The starting design is an 82-residue helical minibinder that lies against the bacterial ribonuclease VapC.

Target sequence: MRAYLDSDILIWHLRGEIRALDFIRSLQDSHAYALWIGALQRAEIIFFMRPSEEADTLLFLSEFKTAPVDQVIVDEAGSLYRRWRPSHGIDINDAILAATVMRTGGTLFTLNSKHYPMPGIVVKKAW

Starting design: SEQEAEYEEEFAEFMSEQGREYFAFLRELDARAGELSKEEEDALHAEFKAESNAKQAAFFEYMKAKGAGEFLEEFYGNVFNQ

In silico complex, binder last:
């Protein structure tokens, strides 16, 4: 099963939050999940990491597969964004991640599940 | 186990199909933009959601009949009731 981790979980882990570490280890120990991130969630980490953090950050990210974003996913995310932005304030990154998850039938783990109200998405709060 | 992996694959295929149906539905709403009031769009969306929920319920009963009940409750149960 694909477990997609939203960037908020990854950022808290990189900041030393023990709940994020324990959660990620619980997924790895389950053997039920393959760890995935969206391309834009990876970008949120890569674009803003400090030079002193780069080696450890890349080592950590090497545990995840990164889902590509193609035209179909972008067009589908656009439909989600137009439908759900007025009521739930989702952003483009939320929409692309949601379309990615829905296209693959995976599970999305996040701290902000209210941004993923779509029918047909499996969303769980990490903690 | 090999059986749990089959349950996971079957569930993932079901969920991805539900996603494709929802995107097709949204494309249909977009094609009718300007023909529908907000209230009419909301009613169509609510109807789609009710049909989708019924398909999910039927799929859950099918999976329970195959012995996947604990798998569904452990990983997916509470998400579908929100």
């Amino acid at each position: 099963m694909r477990a997609y981790l939203d960037s908020d979980i990854l950022i808290w882990h990189l900041r030393g939050e023990i709940r994020a570490l324990d959660f990620i280890r619980s997924l790895q120990d389950s053997h039920a999940y393959a760890l995935w991130i969206g391309a834009l969630q990876r970008a949120e980490i890569i674009f803003f990491m400090r030079p002193s953090e780069e080696a450890d950050t890349l080592l950590f990210l090497s545990e995840f597969k990164t889902a590509p974003v193609d035209q179909v996913i972008v067009d589908e995310a656009g439909s989600l964004y137009r439908r759900w932005r007025p009521s739930h304030g989702i952003d483009i990154n939320d929409a692309i991640l949601a379309a990615t998850v829905m296209r693959t039938g995976g599970t999305l783990f996040t701290l902000n599940s209210k941004h993923y109200p779509m029918p047909g998405i499996v969303v769980k709060k990490a903690w | 186990s090999e059986q749990e992996a089959e349950y996971e694959e079957e569930f993932a295929e079901f969920m991805s199909e539900q996603g494709r149906e929802y995107f097709a539905f949204l494309r249909e709403l977009d094609a009718r933009a300007g023909e529908l009031s907000k209230e009419e769009e909301d009613a169509l969306h609510a109807e789609f959601k009710a049909e989708s929920n019924a398909k999910q319920a039927a799929f859950f009963e099918y999976m329970k009949a195959k012995g996947a009940g604990e798998f569904l409750e452990e990983f997916y149960g509470n998400v579908f009731n929100q």

Binder helix 1 supplies most of the interface. Its F11, M15, Y22 and F23 cover a largely nonpolar surface that includes target L80, M102 and V122, while its D30 pairs with target R82. Helix 2 meets target R83 and W84, and helix 3 reaches target V122 and K124. All structures and outcomes here come from computer prediction, with nothing measured at the bench.

## Trial 1

Problem: What follows from A to P at position 12 (helix 1) with D to F at position 42 (helix 2)?

Solution: Predicted binding is weaker. Binder position 42 loses its salt bridge to target R83, and binder E8 lets go of target M1. Proline may also distort the helix, so either mutation could be responsible.

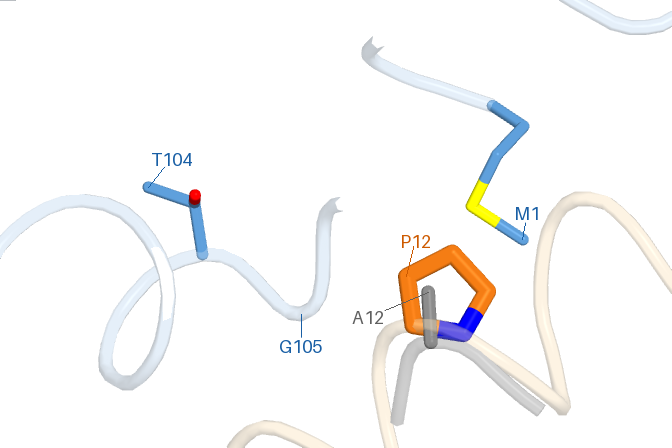
A to P at position 12 near target M1 and G105, with the old side chain gray, the new orange and target residues blue. The close-ups each come from a single predicted structure, whose polar contacts are dashed; the text counts only contacts that most of the models share.

## Trial 2

Problem: How does F to L at position 23 (helix 1) fare alongside E to Q at position 41 (helix 2)?

Solution: The calculation favors the pair, which enters the working design. Leucine retains contact with target E76, L80 and M102, giving up A99, while glutamine grazes target R83. Binder R20 and D30 gain hydrogen bonds. The smaller leucine may let the helix settle differently, though neither mutation is tested alone.

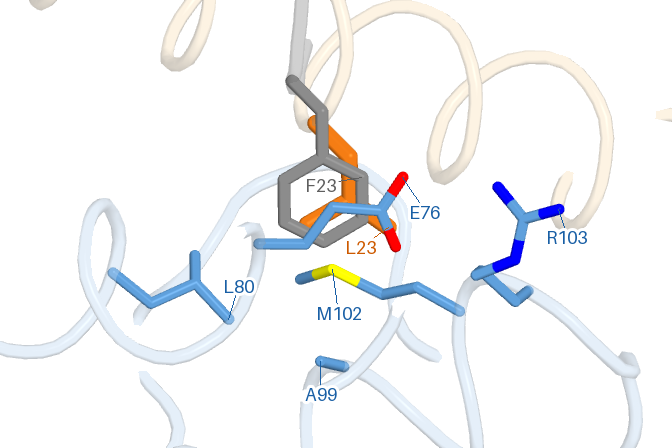
F to L at position 23, with target E76, L80 and M102.

## Trial 3

Problem: Does F to M at position 75, in helix 3, make a difference?

Solution: Predicted binding is about the same, so phenylalanine stays. Its glancing contacts with target Y33, V122 and K124 give way to a backbone hydrogen bond with K124, apparently an even trade.

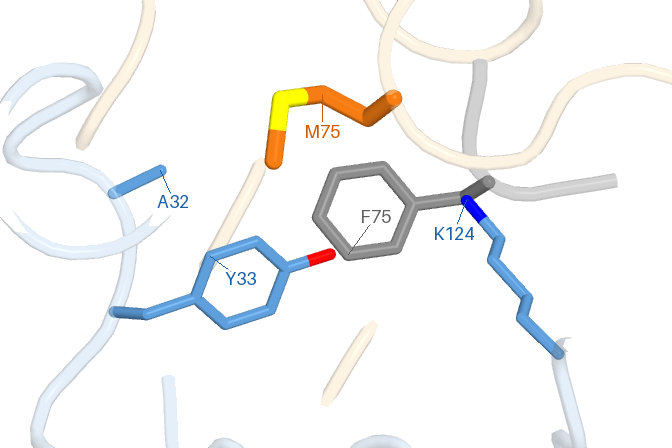
F to M at position 75 near target Y33 and K124, with the old binder overlaid on the new pose.

## Trial 4

Problem: What about A to K at position 50 (helix 2) plus N to A at position 78 (helix 3)?

Solution: The calculation has no clear preference, and neither is kept. These positions make no stable contact with the target before or after, which may explain the indifference.

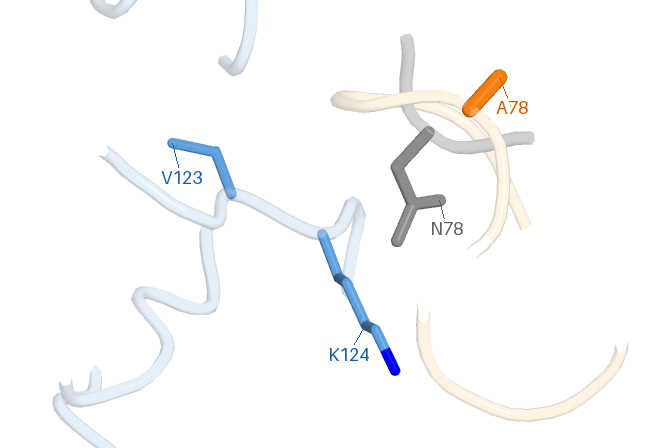
N to A at position 78, with target V123 and K124.

## Trial 5

Problem: Take G to A at position 19 (helix 1) and Q to K at position 56 (helix 2). What happens?

Solution: Predicted binding is stronger, and both carry forward. Alanine rests against target M102 and G120, which glycine only brushed, and binder N78 gains a hydrogen bond to the backbone of target V123. With the lysine making no lasting contact, alanine's extra methyl group and helix preference are the likelier cause, though this is unproven.

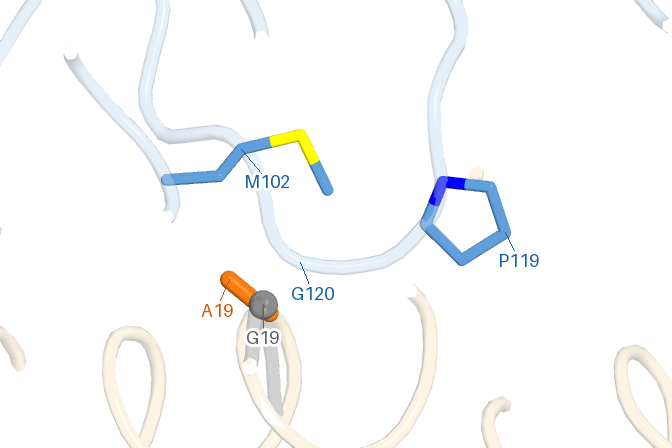
G to A at position 19, beside target M102 and G120.

## Trial 6

Problem: How does A to R at position 19 compare?

Solution: It is disfavored. Arginine keeps alanine's contacts and hydrogen-bonds to the backbone of target M102, but binder Y22 loses packing against target L80 and W84, and binder M15 leaves target V122. The long side chain seems to disturb its neighbours' fit.

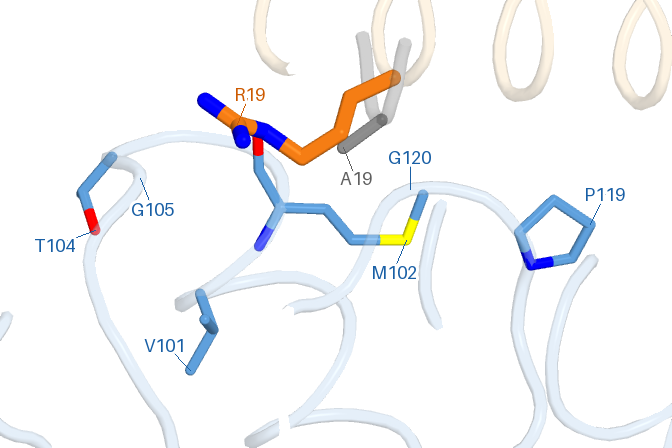
A to R at position 19, near target M102, G105 and G120.

## Trial 7

Problem: What does V to A at position 79, in helix 3, do?

Solution: Predicted binding weakens. Valine's light touch on target V122 disappears, as does the bond from binder N78 to target V123. Even a marginal contact may help position a helix.

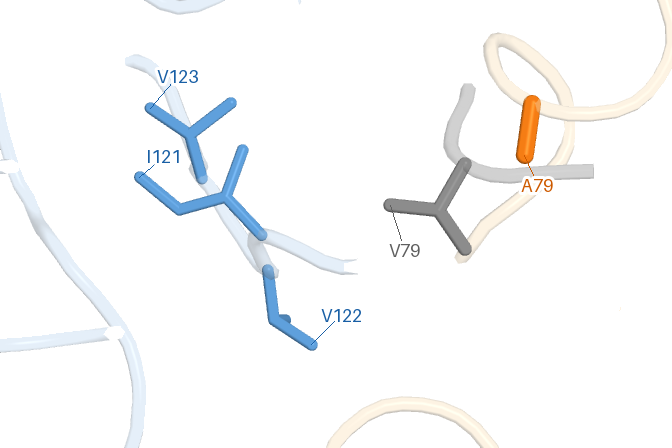
V to A at position 79, with target V122 and V123.

## Trial 8

Problem: What comes of K to W at position 38 (helix 2) and Q to W at position 82 (the binder's tail)?

Solution: The pair is strongly disfavored. Binder W82 lies against target W84 and P119, whereas glutamine only skimmed target P117, and binder position 38 has no stable contact either way. These contacts do not explain the drop.

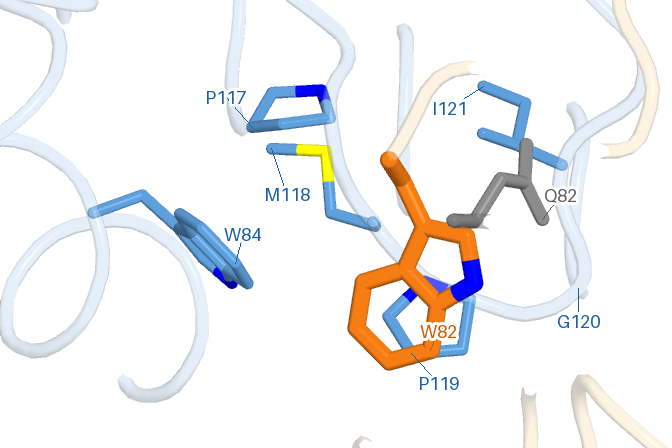
Q to W at position 82, by target W84, P117 and P119.

## Trial 9

Problem: How does the design respond to L to M at position 23 with H to W at position 45 (helix 2)?

Solution: Predicted binding is far weaker, and the binder cannot be placed reliably. Histidine had rested on target R83 and W84, and leucine on target E76, L80 and M102. Tryptophan may be too bulky, but this trial cannot separate the mutations.

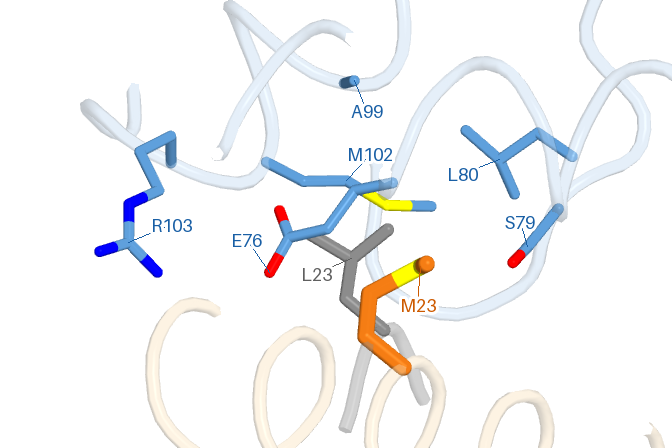
L to M at position 23, with target E76, L80 and M102.

## Trial 10

Problem: What is the effect of F to N at position 75?

Solution: Asparagine is favored and joins the working design. A faint contact with target K124 becomes a backbone hydrogen bond. Methionine made such a bond without benefit in trial 3, so the bond alone is an incomplete explanation. A small polar residue may suit this lightly packed spot.

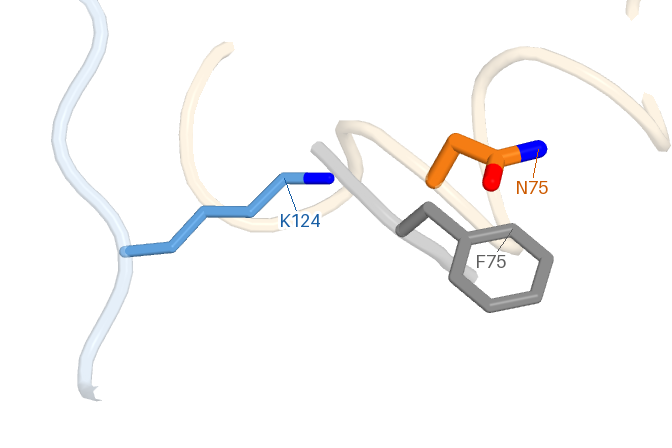
F to N at position 75, beside target K124.

## Trial 11

Problem: Where do A to N at position 19 and Q to E at position 41 lead?

Solution: They weaken predicted binding. Asparagine hydrogen-bonds to the backbone of target M102 and G120, yet binder Y22 loses packing on target W84 and M118. Binder position 41 still just grazes target R83. The resemblance to trial 6 suggests crowding by the asparagine, although glutamate may contribute.

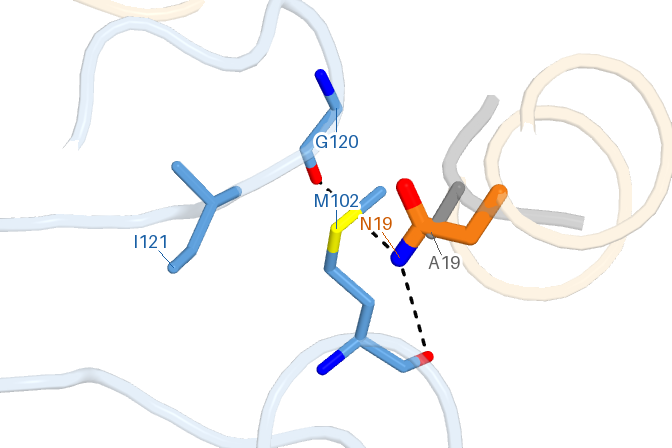
A to N at position 19, with target M102 and G120.

## Trial 12

Problem: How does D to R at position 30, in helix 1, fare?

Solution: The calculation disfavors it. Aspartate had a hydrogen bond to target S79 and a salt bridge to target R82. Arginine loses both and, while still touching R82, sets two positive charges together where they probably repel.

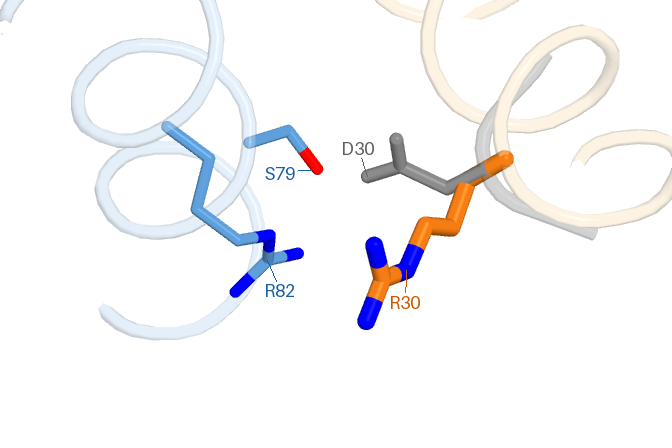
D to R at position 30, near target S79 and R82.

## Trial 13

Problem: What would you expect from N to Q at position 78?

Solution: Predicted binding holds level, and asparagine remains. Both amides hydrogen-bond to the backbone of target V123, so the extra length appears tolerated.

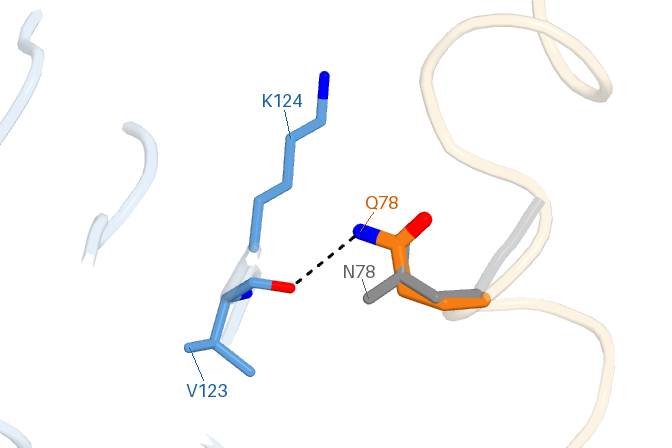
N to Q at position 78, with target V123 and K124.

## Trial 14

Problem: Helix 1 receives E to K at position 8 and F to K at position 11. What results?

Solution: Predicted binding is much weaker, and the binder sits differently. Its position 8 leaves target M1, while its position 11 trades packing on target V122 for a slight touch on target W127. Lysine is probably a poor substitute for the nonpolar ring, though the charge reversal may matter too.

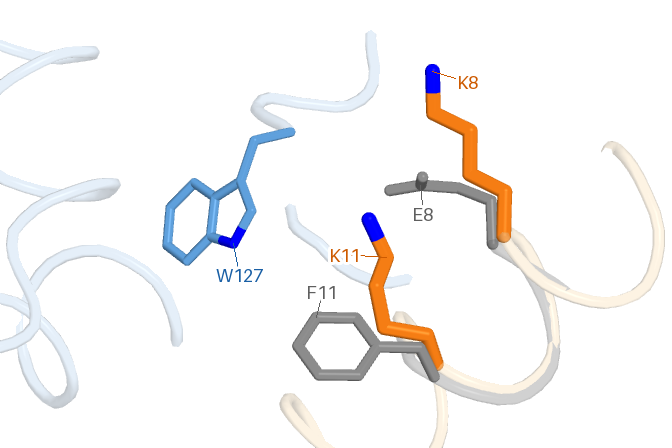
F to K at position 11 and E to K at position 8, with target W127 and the old binder overlaid on the new pose.

## Trial 15

Problem: What happens with A to S at position 19 and Y to M at position 22, both in helix 1?

Solution: The pair is heavily disfavored, leaving no trustworthy binding arrangement. Tyrosine had spanned target L80, W84, M118 and P119 and hydrogen-bonded to W84. Methionine lacks its ring and hydroxyl, a plausible cause, but serine may share the blame.

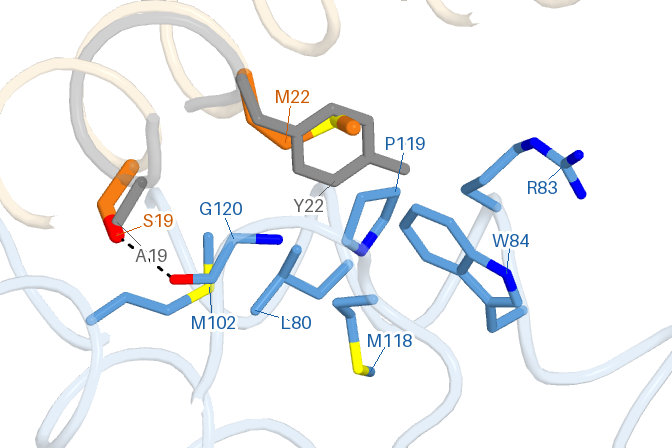
Y to M at position 22 and A to S at position 19, among target L80, W84, M102 and P119.

## Trial 16

Problem: What does L to M at position 23 do by itself?

Solution: Predicted binding is essentially unchanged, and leucine stays. Methionine, also nonpolar and similar in size, covers the same target E76, L80 and M102. This points to binder W45, alone or in combination, as the trouble in trial 9.

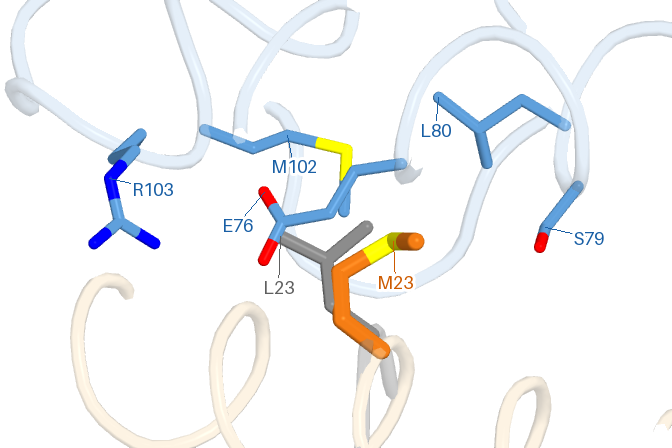
L to M at position 23, beside target E76, L80 and M102.

## Trial 17

Problem: How do M to Q at position 15 and L to Q at position 23, both in helix 1, perform?

Solution: Predicted binding falls sharply. The first glutamine loses target G120, the second loses target L80, and binder Y22 slips off target M118. Polar amides likely cover this greasy surface poorly, though their separate costs are unknown.

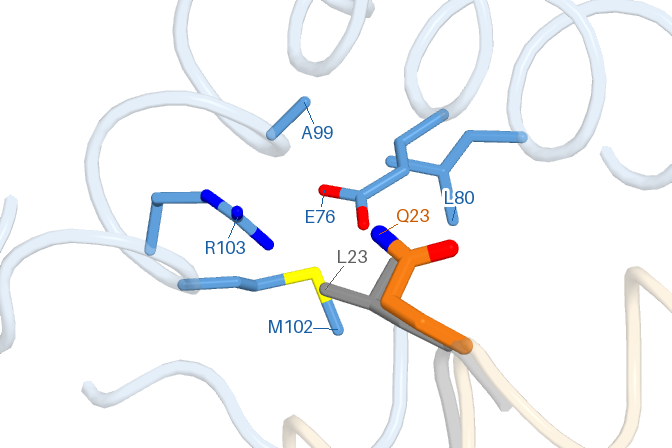
L to Q at position 23, with target E76, L80 and M102.

## Trial 18

Problem: What follows from Q to F at position 41 with V to R at position 79?

Solution: The calculation strongly disfavors them. Phenylalanine, like glutamine, only brushes target R83, while arginine swaps valine's touch on target V122 for a hydrogen bond to the backbone of V123. Binder D42 loses its salt bridge to target R83, and binder Y22 its packing on target W84 and M118. Those losses seem to outweigh the gains.

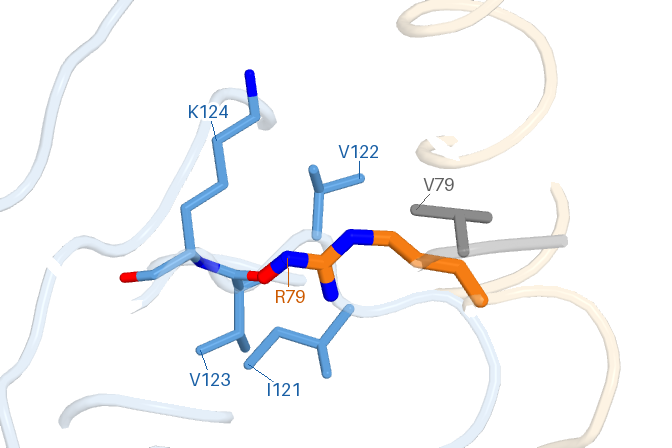
V to R at position 79, near target V122 and V123.

## The resulting design

The best design, with far stronger predicted binding than the start, carries the mutations from trials 2, 5 and 10: binder A19, L23, Q41, K56 and N75.

Final sequence: SEQEAEYEEEFAEFMSEQAREYLAFLRELDARAGELSKEEQDALHAEFKAESNAKKAAFFEYMKAKGAGEFLEENYGNVFNQ

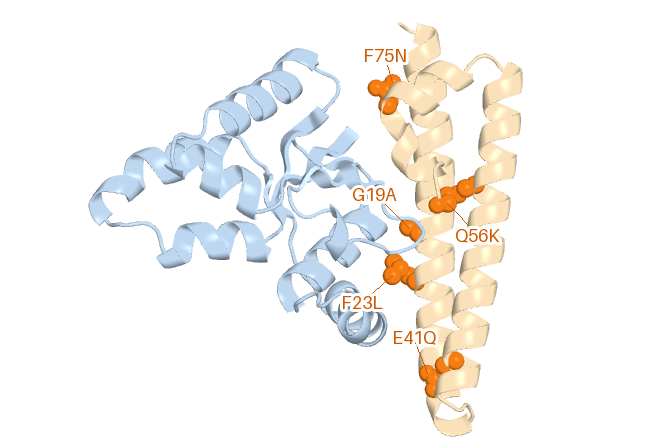
The whole complex, with the target pale blue, the binder pale orange and side chains that differ from the start as orange spheres.

The predictions favor a nonpolar face on binder helix 1, laid across target L80, W84, M102 and V122. That face has hydrophobic F11 and M15, small A19, aromatic Y22, and leucine or methionine at position 23. Around it, they favor acidic binder D30 and D42 opposite target R82 and R83, and binder H45 against target R83 and W84. On helix 3, binder N75, an amide at position 78 and V79 suit the target strand from V122 to K124. Several of these preferences rest on paired mutations.

The calculations argue against polar residues on the nonpolar face, large side chains at binder positions 19 and 45, and positive charge facing target R82. They also disfavor designs that gain hydrogen bonds while loosening the packing of binder Y22.